# Variants of a minibinder against a DUF2116 zinc-ribbon protein

The binder covered a surface of strands and adjoining loops, with nonpolar side chains set among lysines, on the DUF2116 family Zn-ribbon domain-containing protein from Clostridiaceae. It was a 90-residue minibinder that met this target mainly through its second and third helices. All structures and binding effects here were computed, not measured, and may be mistaken.

Target sequence: MNKIYYCVDCKRIVSNNERCCYCNGNYLKEIVQGSPVNVIGTKQKGKVLKVEEDKVKLIVIDEAKNKLIKEYKIEQLKKSFIEKNTPK

Starting binder sequence: SLRRRLTRILIILLKKMIKKMKKAGVNEDVVESLEGIYYVSDFAYQNREELLAKQILEGLNDIRDYLIEFNPQFLKDINEIISVVKKIIN

The two are predicted to dock like this:
Amino acid sequence: MNKIYYCVDCKRIVSNNERCCYCNGNYLKEIVQGSPVNVIGTKQKGKVLKVEEDKVKLIVIDEAKNKLIKEYKIEQLKKSFIEKNTPK
Amino acid sequence: SLRRRLTRILIILLKKMIKKMKKAGVNEDVVESLEGIYYVSDFAYQNREELLAKQILEGLNDIRDYLIEFNPQFLKDINEIISVVKKIIN
């Protein structure tokens, strides 16, 4: 299956593990099944179900608590994150 | 099948751990990551879809690295879950 990565610095999603084309960062991590992501420009969140080429199937939960499968291009998504240790 | 039974056990353990973590006030990003694993595992079980157990294991190891430093009381819980996922892989 196809692999996708996120840039640790800007959280944008790319299809290579070498360099982020958005911010030139070189800390990239693989996006795995279950990874939380946000749809850029919206409040929509989802969990990565499957990656097919440059498209990502997400499990999303709507306002009625229904689980839906929606497909997005990698450019539409950002990684939601645990990298930053928020509590201090 | 053994794989389905292991997946059901995984789902049960994830749900229990998530509840404990929320009650203990664990960082919400960490909880969200474990919830992601719960949702995809439950979806795969209910719909007889493939669970990508090696990817699940990678996500669990990242969560364990956090818990070692910040919430070590959950190490037993995460290690039990990791053990189940390793059995699914094998």
């Amino acid at each position: 299956m196809n692999k996708i990565y996120y840039c640790v610095d800007c959280k944008r999603i790319v299809s290579n593990n070498e360099r982020c084309c958005y911010c030139n960062g070189n800390y990239l991590k693989e996006i795995v099944q279950g990874s939380p992501v946000n749809v850029i420009g919206t409040k929509q969140k989802g969990k990565v179900l499957k990656v097919e080429e440059d498209k990502v199937k997400l499990i999303v939960i709507d306002e009625a608590k229904n689980k839906l499968i929606k497909e997005y291009k990698i450019e539409q998504l950002k990684k939601s994150f645990i990298e930053k240790n928020t509590p201090k | 099948s053994l794989r389905r039974r292991l997946t059901r056990i995984l789902i049960i353990l994830l749900k229990k751990m998530i509840k404990k973590m929320k009650k203990a006030g664990v960082n919400e990003d960490v909880v969200e990551s474990l919830e992601g694993i719960y949702y995809v595992s439950d979806f795969a079980y209910q719909n007889r879809e493939e669970l990508l157990a090696k990817q699940i294991l990678e996500g669990l190891n990242d969560i364990r690295d956090y818990l070692i430093e910040f919430n070590p009381q959950f190490l037993k819980d995460i290690n039990e879950i990791i053990s189940v996922v390793k059995k699914i892989i094998n």

Each variant was made from the baseline, the best binder up to that point, and compared with it.

1. Phenylalanine 43 to tyrosine was paired with isoleucine 63 to phenylalanine. Phe43, in helix 2, had rested against target Leu49, Ile59 and Ile69, while Ile63, in helix 3, grazed target Ile82. The pair was predicted to be unfavorable for binding. The variant could not be placed reliably on the target, so neither change could be blamed, and the starting design remained the baseline.

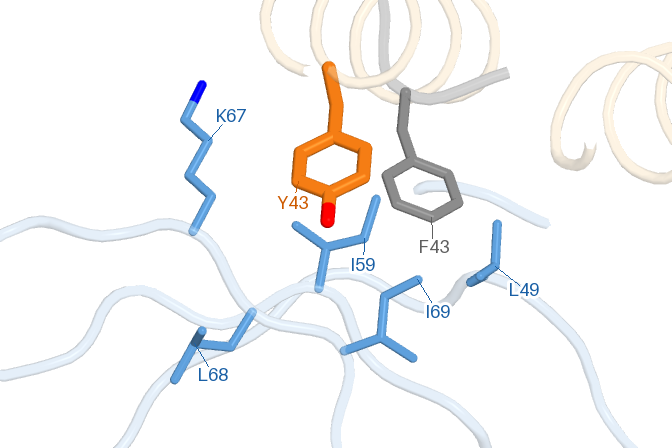
Phenylalanine 43 to tyrosine near target Leu49, Ile59 and Ile69, with the old side chain gray, the new one orange and target residues blue. These views use one predicted model apiece and draw its polar contacts as dashes; only those that persist from model to model count as bonds in the text.

2. Phenylalanine 43 to tyrosine was made alone, adding a hydroxyl to the ring that lay on target Leu49, Ile59 and Ile69. It was likely a large setback for predicted binding, and was dropped. No dependable model of the complex emerged. Burying a hydroxyl can be costly, but there were no contacts to show whether that happened in this sequence.

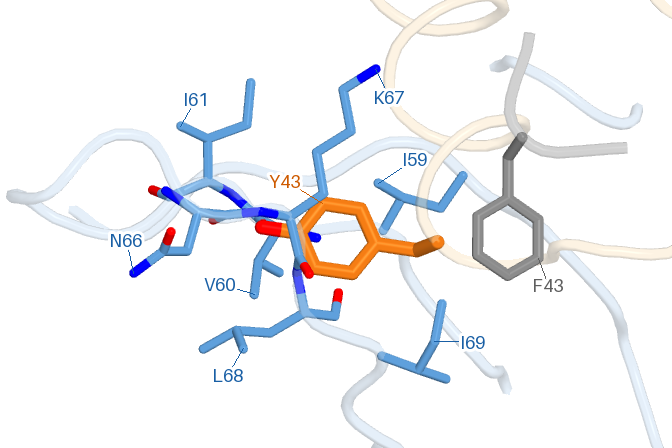
Phenylalanine 43 to tyrosine, overlaid on the earlier pose, with target Ile59, Ile61, Lys67 and Ile69.

3. Glutamate 58 to isoleucine replaced a helix 3 residue that touched target Val32 and sat close to target Glu30. The modelled outcome was a large gain in binding. Ile58 kept the Val32 contact, and probably helped by removing repulsion between like charges while giving the valine a nonpolar neighbor. This variant became the baseline.

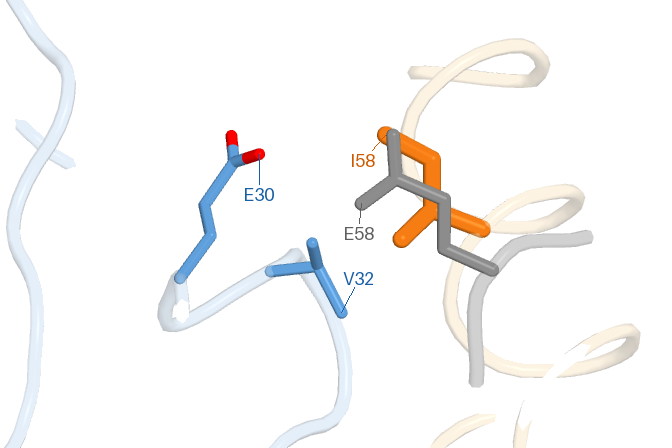
Glutamate 58 to isoleucine beside target Glu30 and Val32.

4. Glycine 36 to glutamine came with isoleucine 58 to leucine. Gly36, in helix 2, had lightly brushed target Gly34 and Lys47, and Ile58 had leaned on target Val32. Predicted affinity after these changes was sharply reduced, and both were discarded. The binding arrangement was uncertain. Glutamine may have lacked room where the helix passed close to the target, though the leucine could also have contributed.

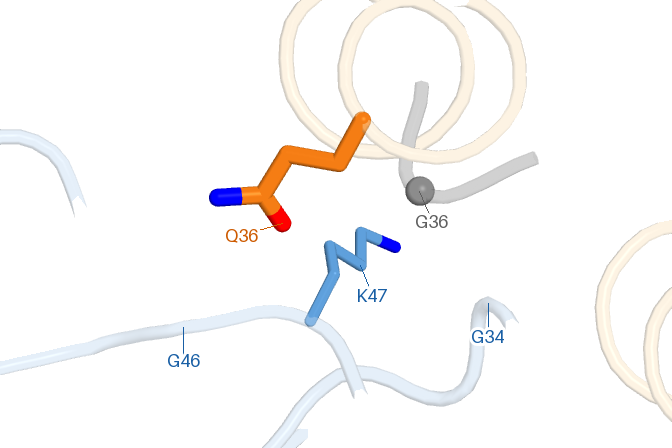
Glycine 36 to glutamine with target Gly34, Gly46 and Lys47.

5. Glycine 36 to glutamate and aspartate 42 to tryptophan both altered helix 2. Gly36 had lain just within reach of target Gly34 and Lys47, and Asp42 had formed a salt bridge with target Lys67. The combination was computed to be strongly unfavorable and was not kept. It gave no trustworthy pose. Crowding at position 36 and removal of the salt bridge were both plausible causes.

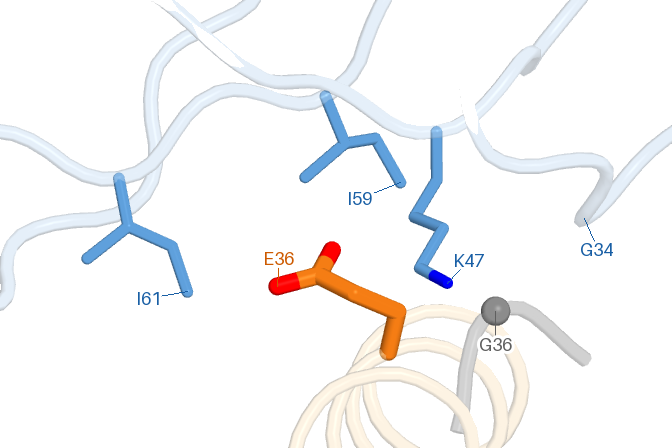
Glycine 36 to glutamate with target Gly34, Lys47, Ile59 and Ile61.

6. Asparagine 27 to valine changed a loop residue that only skimmed target Glu83 and Asn85. For predicted binding it was likely a wash, and the baseline stood. Val27 made no lasting contact, as might be expected at the rim of the interface. Binder Glu32 also lost its contact with target Pro36 and its salt bridge to target Lys47, without evident net cost.

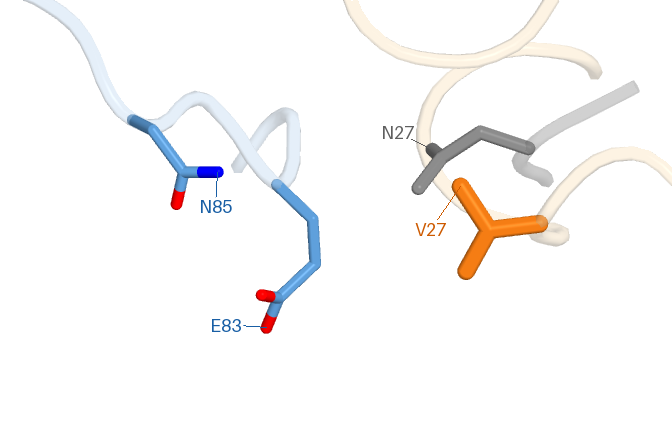
Asparagine 27 to valine near target Glu83 and Asn85.

7. Leucine 52 to aspartate was combined with asparagine 61 to glutamate. Leu52, in the loop between helices 2 and 3, had nestled against target Gln33 and hydrogen-bonded to it through the binder backbone. Asn61, in helix 3, had no regular partner on the target. The predicted outcome was a loss of binding, so neither was retained. Asp52 kept the hydrogen bond but not the packing, a possible cause, while Glu61 remained out of contact.

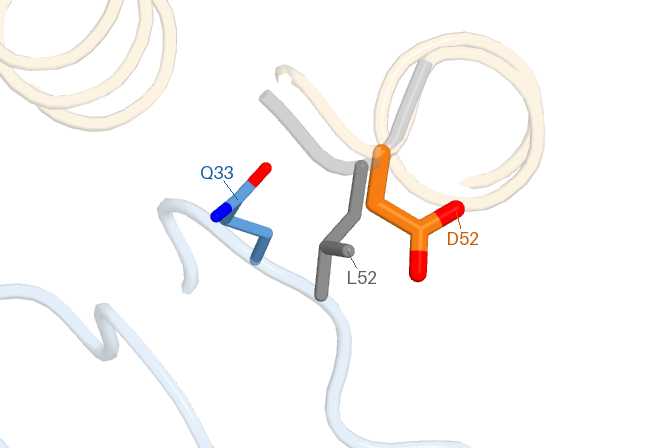
Leucine 52 to aspartate beside target Gln33.

8. Aspartate 42 to proline accompanied isoleucine 56 to threonine. Asp42 had paired with target Lys67, and Ile56, in helix 3, had pressed against target Gln33. Expected affinity was greatly reduced, and the pair was dropped. No convincing pose was obtained. Proline may have distorted helix 2 as well as removing a charge, and threonine offered less nonpolar surface, but their effects could not be separated.

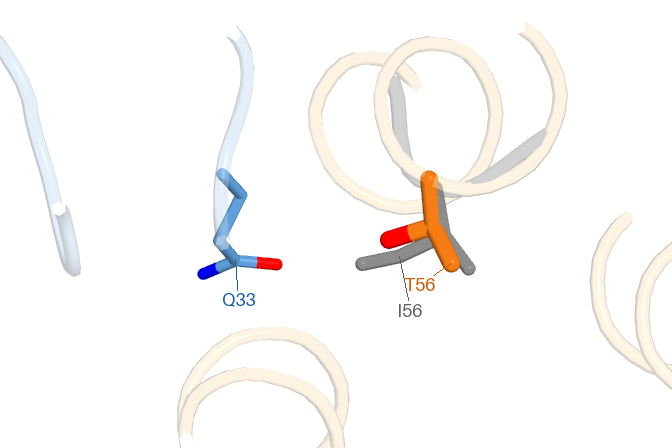
Isoleucine 56 to threonine, overlaid on the earlier pose, with target Gln33.

9. Leucine 52 to aspartate was made by itself, at the loop position that lay against target Gln33 and hydrogen-bonded to it. The prediction was unfavorable for binding, and leucine stayed. Again only the backbone hydrogen bond survived. Aspartate was therefore enough to cause a loss without the change at position 61, probably because its short, charged side chain could not replace the packing of leucine.

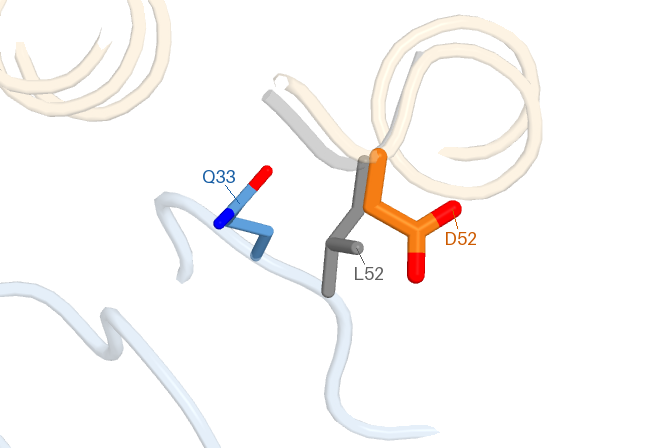
Leucine 52 to aspartate with target Gln33.

10. Phenylalanine 43 to tyrosine was joined by glutamate 69 to glutamine. Phe43 had covered target Leu49, Ile59 and Ile69, while Glu69, in helix 3, made glancing contact with target Lys88. The pair was likely an improvement in predicted binding, and both entered the baseline. Tyr43 covered the same patch, and Gln69 had no persistent contact. The contacts did not explain the gain. Since tyrosine had fared badly in the starting design, its effect may have depended on Ile58 or Gln69.

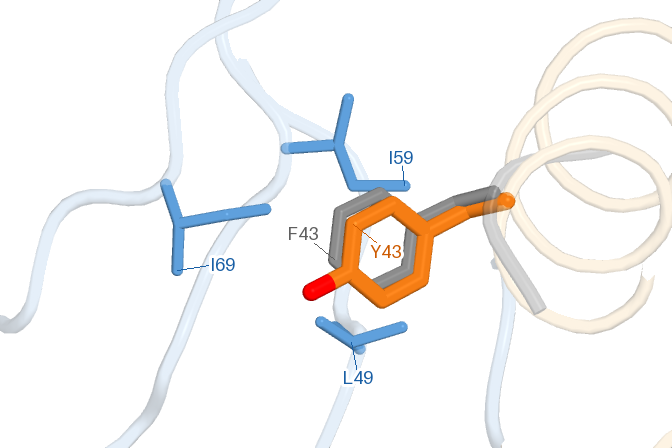
Phenylalanine 43 to tyrosine with target Leu49, Ile59 and Ile69.

11. Glutamate 28 to lysine and aspartate 42 to glutamine removed acidic groups from helix 2. Glu28 had no consistent target contact, whereas Asp42 had bridged to target Lys67. The computed outcome was no real change in binding, and the baseline was kept. Gln42 hydrogen-bonded to Lys67, perhaps standing in for the salt bridge. Lys28 approached the like charge of target Lys45, and binder Glu32 lost its packing with target Pro36 and its salt bridge to target Lys47.

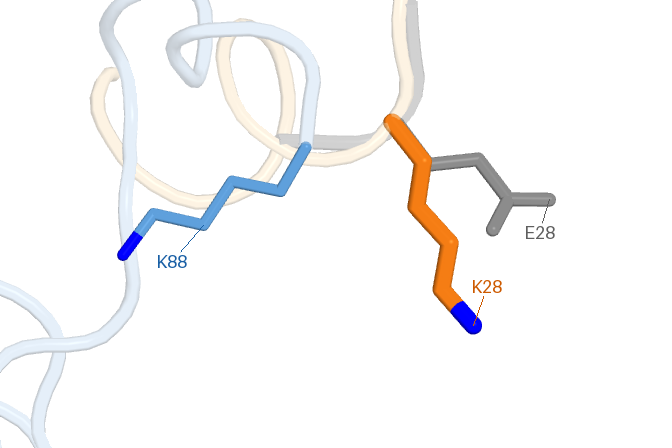
Glutamate 28 to lysine with target Lys88.

12. Glutamate 32 to tyrosine replaced a helix 2 residue that touched target Pro36, formed salt bridges with target Lys45 and Lys47, and hydrogen-bonded to Lys47 through its own backbone. Modelled affinity was reduced, and the change was rejected. Tyr32 lay against target Pro36, Ser80 and Ile82, while binder Val40 lost touch with target Leu49. The added packing apparently did not repay the lost bonds to the lysines.

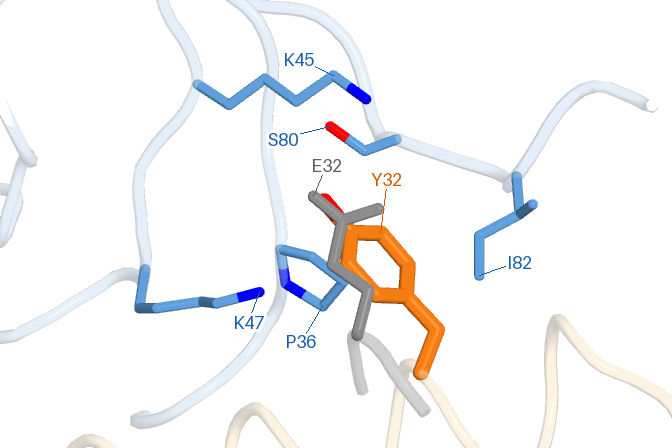
Glutamate 32 to tyrosine among target Pro36, Lys45, Lys47, Ser80 and Ile82.

13. Glutamate 32 to aspartate shortened the same side chain, which had reached target Pro36, Lys45 and Lys47. The change was predicted to be favorable for binding and was carried forward. Asp32 retained the Pro36 contact and both the salt bridge and backbone hydrogen bond to Lys47, but no longer bridged to Lys45. A less flexible acid may have held Lys47 at lower cost, although no new contact accounted for the gain.

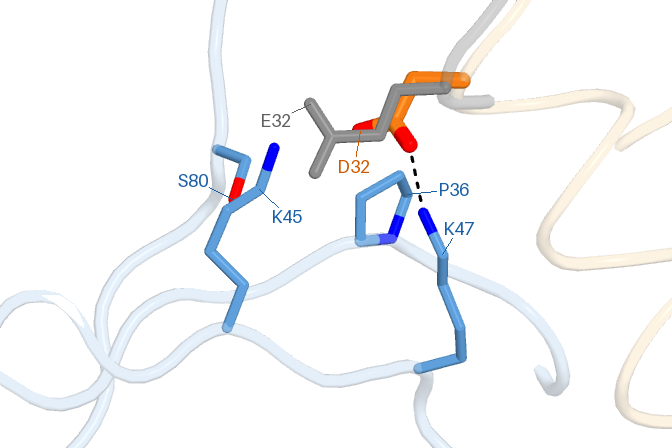
Glutamate 32 to aspartate among target Pro36, Lys45, Lys47 and Ser80.

14. Tyrosine 39 to aspartate was made with alanine 44 to leucine, both in helix 2. Tyr39 had stretched across target Lys47, Ile61 and Lys67, and Ala44 had no stable contact. The pair was likely a wash in modelled binding and was not adopted. Asp39 formed salt bridges with those lysines and Leu44 reached target Leu49, while binder Asp32 lost its backbone hydrogen bond to Lys47. The new contacts may have offset that loss and the missing ring.

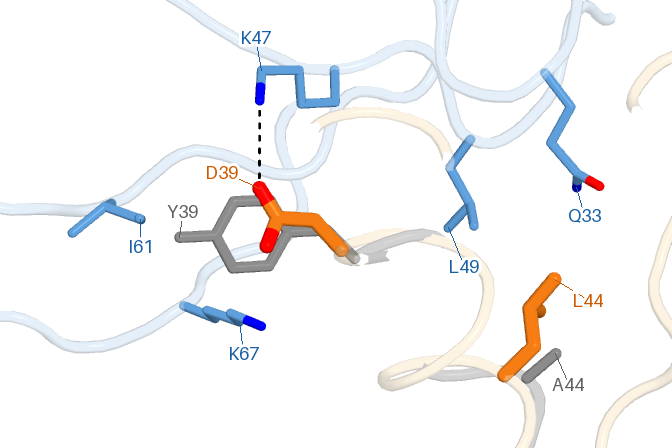
Tyrosine 39 to aspartate and alanine 44 to leucine with target Gln33, Lys47, Leu49, Ile61 and Lys67.

15. Aspartate 62 to lysine reversed the charge of a helix 3 residue that had formed a salt bridge with target Lys29. The predicted outcome was a large loss of binding, and aspartate stayed. Lys62 hydrogen-bonded to the backbone of target Glu30 instead, and binder Asp29 no longer rested on target Ile82. Leaving Lys29 without its acidic partner probably cost more than the new bond supplied.

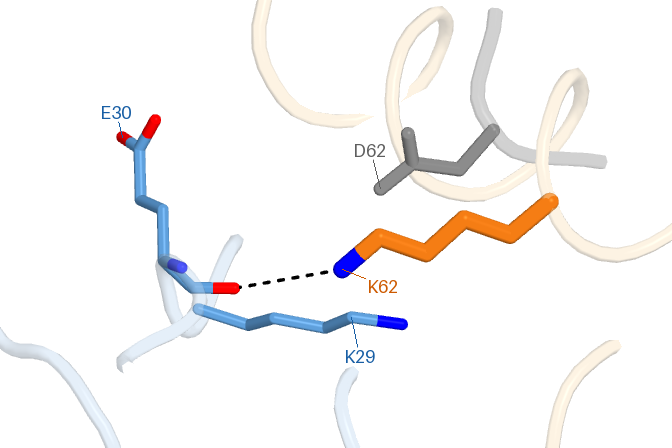
Aspartate 62 to lysine near target Lys29 and Glu30.

16. Valine 40 to tyrosine came with isoleucine 56 to asparagine. Val40, in helix 2, had fitted against target Gln33, Gly34 and Leu49, and Ile56 had also met Gln33. Computed affinity was much reduced, and both were discarded. Tyr40 touched only Gln33, and Asn56 made no sustained contact. Binder Asp29 lost its packing with target Ile82, and binder Asp32 lost target Pro36 and its backbone hydrogen bond to target Lys47. The bulky ring may have displaced helix 2, but neither change was tested alone.

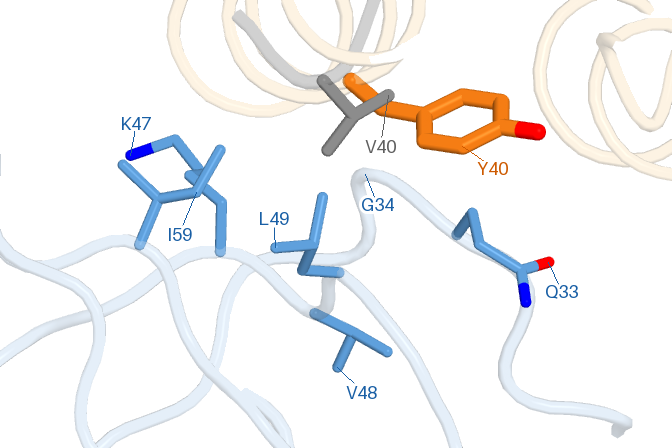
Valine 40 to tyrosine with target Gln33, Gly34, Lys47, Leu49 and Ile59.

17. Leucine 52 to valine put a shorter, beta-branched residue at the loop position that held target Gln33 by packing and a backbone hydrogen bond. It was likely a major setback for predicted binding and was not kept. Val52 maintained neither interaction, and binder Asp62 lost its salt bridge to target Lys29. Branching next to the backbone may have reshaped the loop and shifted helix 3.

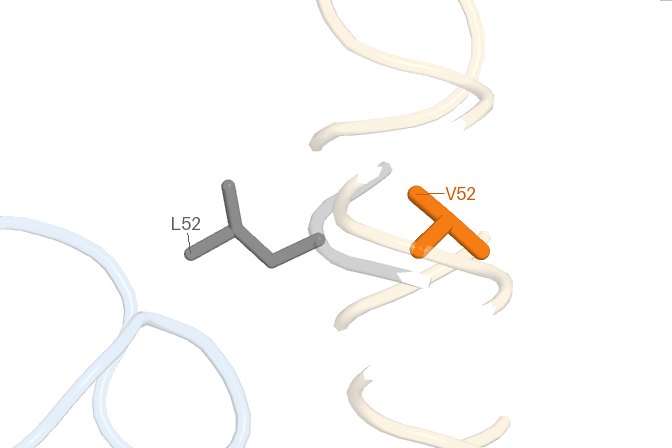
Leucine 52 to valine, with the old binder overlaid on the new pose and no target residue near enough to draw.

18. Leucine 52 to serine placed a small polar residue where leucine had lain against target Gln33. The expected outcome was a loss of binding, and the baseline held. Like aspartate, Ser52 preserved the backbone hydrogen bond and gave up the packing. Both fared less badly than valine, which suggested that the bond and the side-chain contact each contributed.

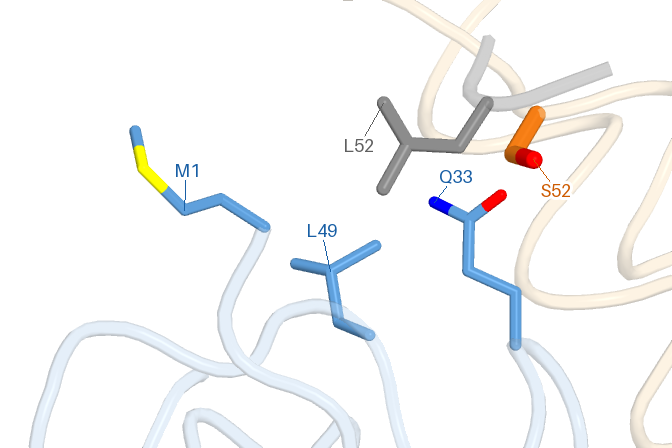
Leucine 52 to serine with target Met1, Gln33 and Leu49.

19. Aspartate 29 to valine changed a residue early in helix 2 that touched target Phe81 and Ile82 and hydrogen-bonded to the Ile82 backbone. Predicted affinity was reduced, and aspartate was retained. Val29 touched only Ile82. Although the neighboring side chains were nonpolar, this target loop seemed to favor a hydrogen-bond acceptor, which the valine side chain lacked.

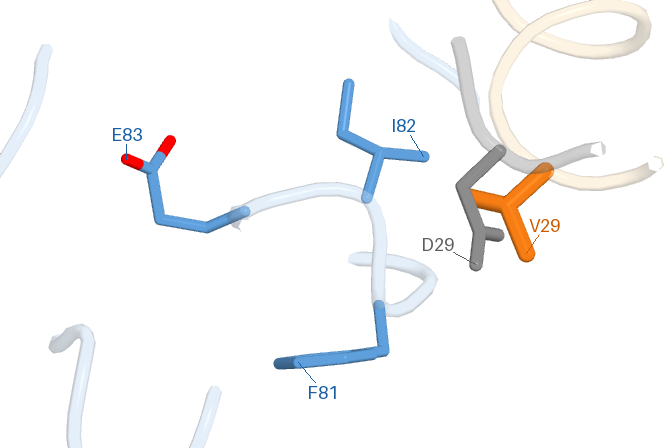
Aspartate 29 to valine near target Phe81, Ile82 and Glu83.

The best design overall was variant 13, which carried glutamate 58 to isoleucine, phenylalanine 43 to tyrosine, glutamate 69 to glutamine and glutamate 32 to aspartate. Its predicted binding was far better than that of the starting design, and its interface was modelled with confidence.

Final binder sequence: SLRRRLTRILIILLKKMIKKMKKAGVNEDVVDSLEGIYYVSDYAYQNREELLAKQILIGLNDIRDYLIQFNPQFLKDINEIISVVKKIIN

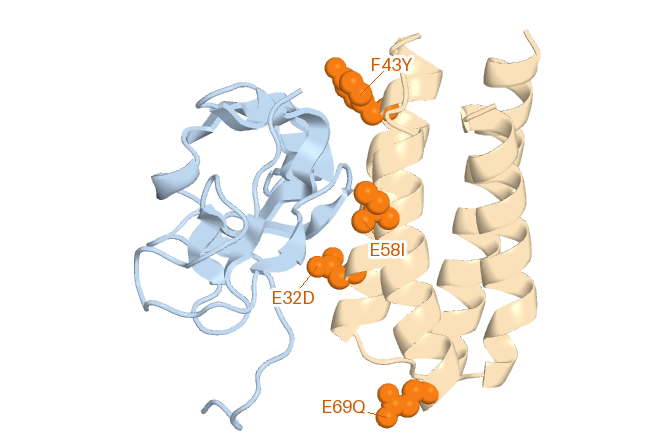
The whole final complex, with the target pale blue, the binder pale orange and side chains that differ from the start as orange spheres.

The predictions favored nonpolar contacts along target Val32, Gln33 and Gly34, supplied by binder Val40, Leu52, Ile56 and Ile58, with binder Gln55 hydrogen-bonding to the Gln33 backbone. The clearest single gain came from a nonpolar residue in place of the acid at position 58, and leucine outdid every alternative tried at 52. An aromatic ring at binder position 43 covered target Leu49, Ile59 and Ile69, though tyrosine was never shown to be better than phenylalanine on its own.

Around this center, the predictions favored short acidic side chains: binder Asp62 for target Lys29, Asp32 for target Lys47, and Asp29 for the backbone of target Ile82. Binder positions 39 and 42 tolerated other polar partners for the target's lysines, at least within paired changes. The models argued against an acid near target Glu30, a positive charge at binder position 62, a ring at 32, valine at 29 and shorter residues at 52. Less certainly, because each came with another change, they also disfavored long side chains at 36, bulk at 40, proline or tryptophan at 42 and polar residues at 56.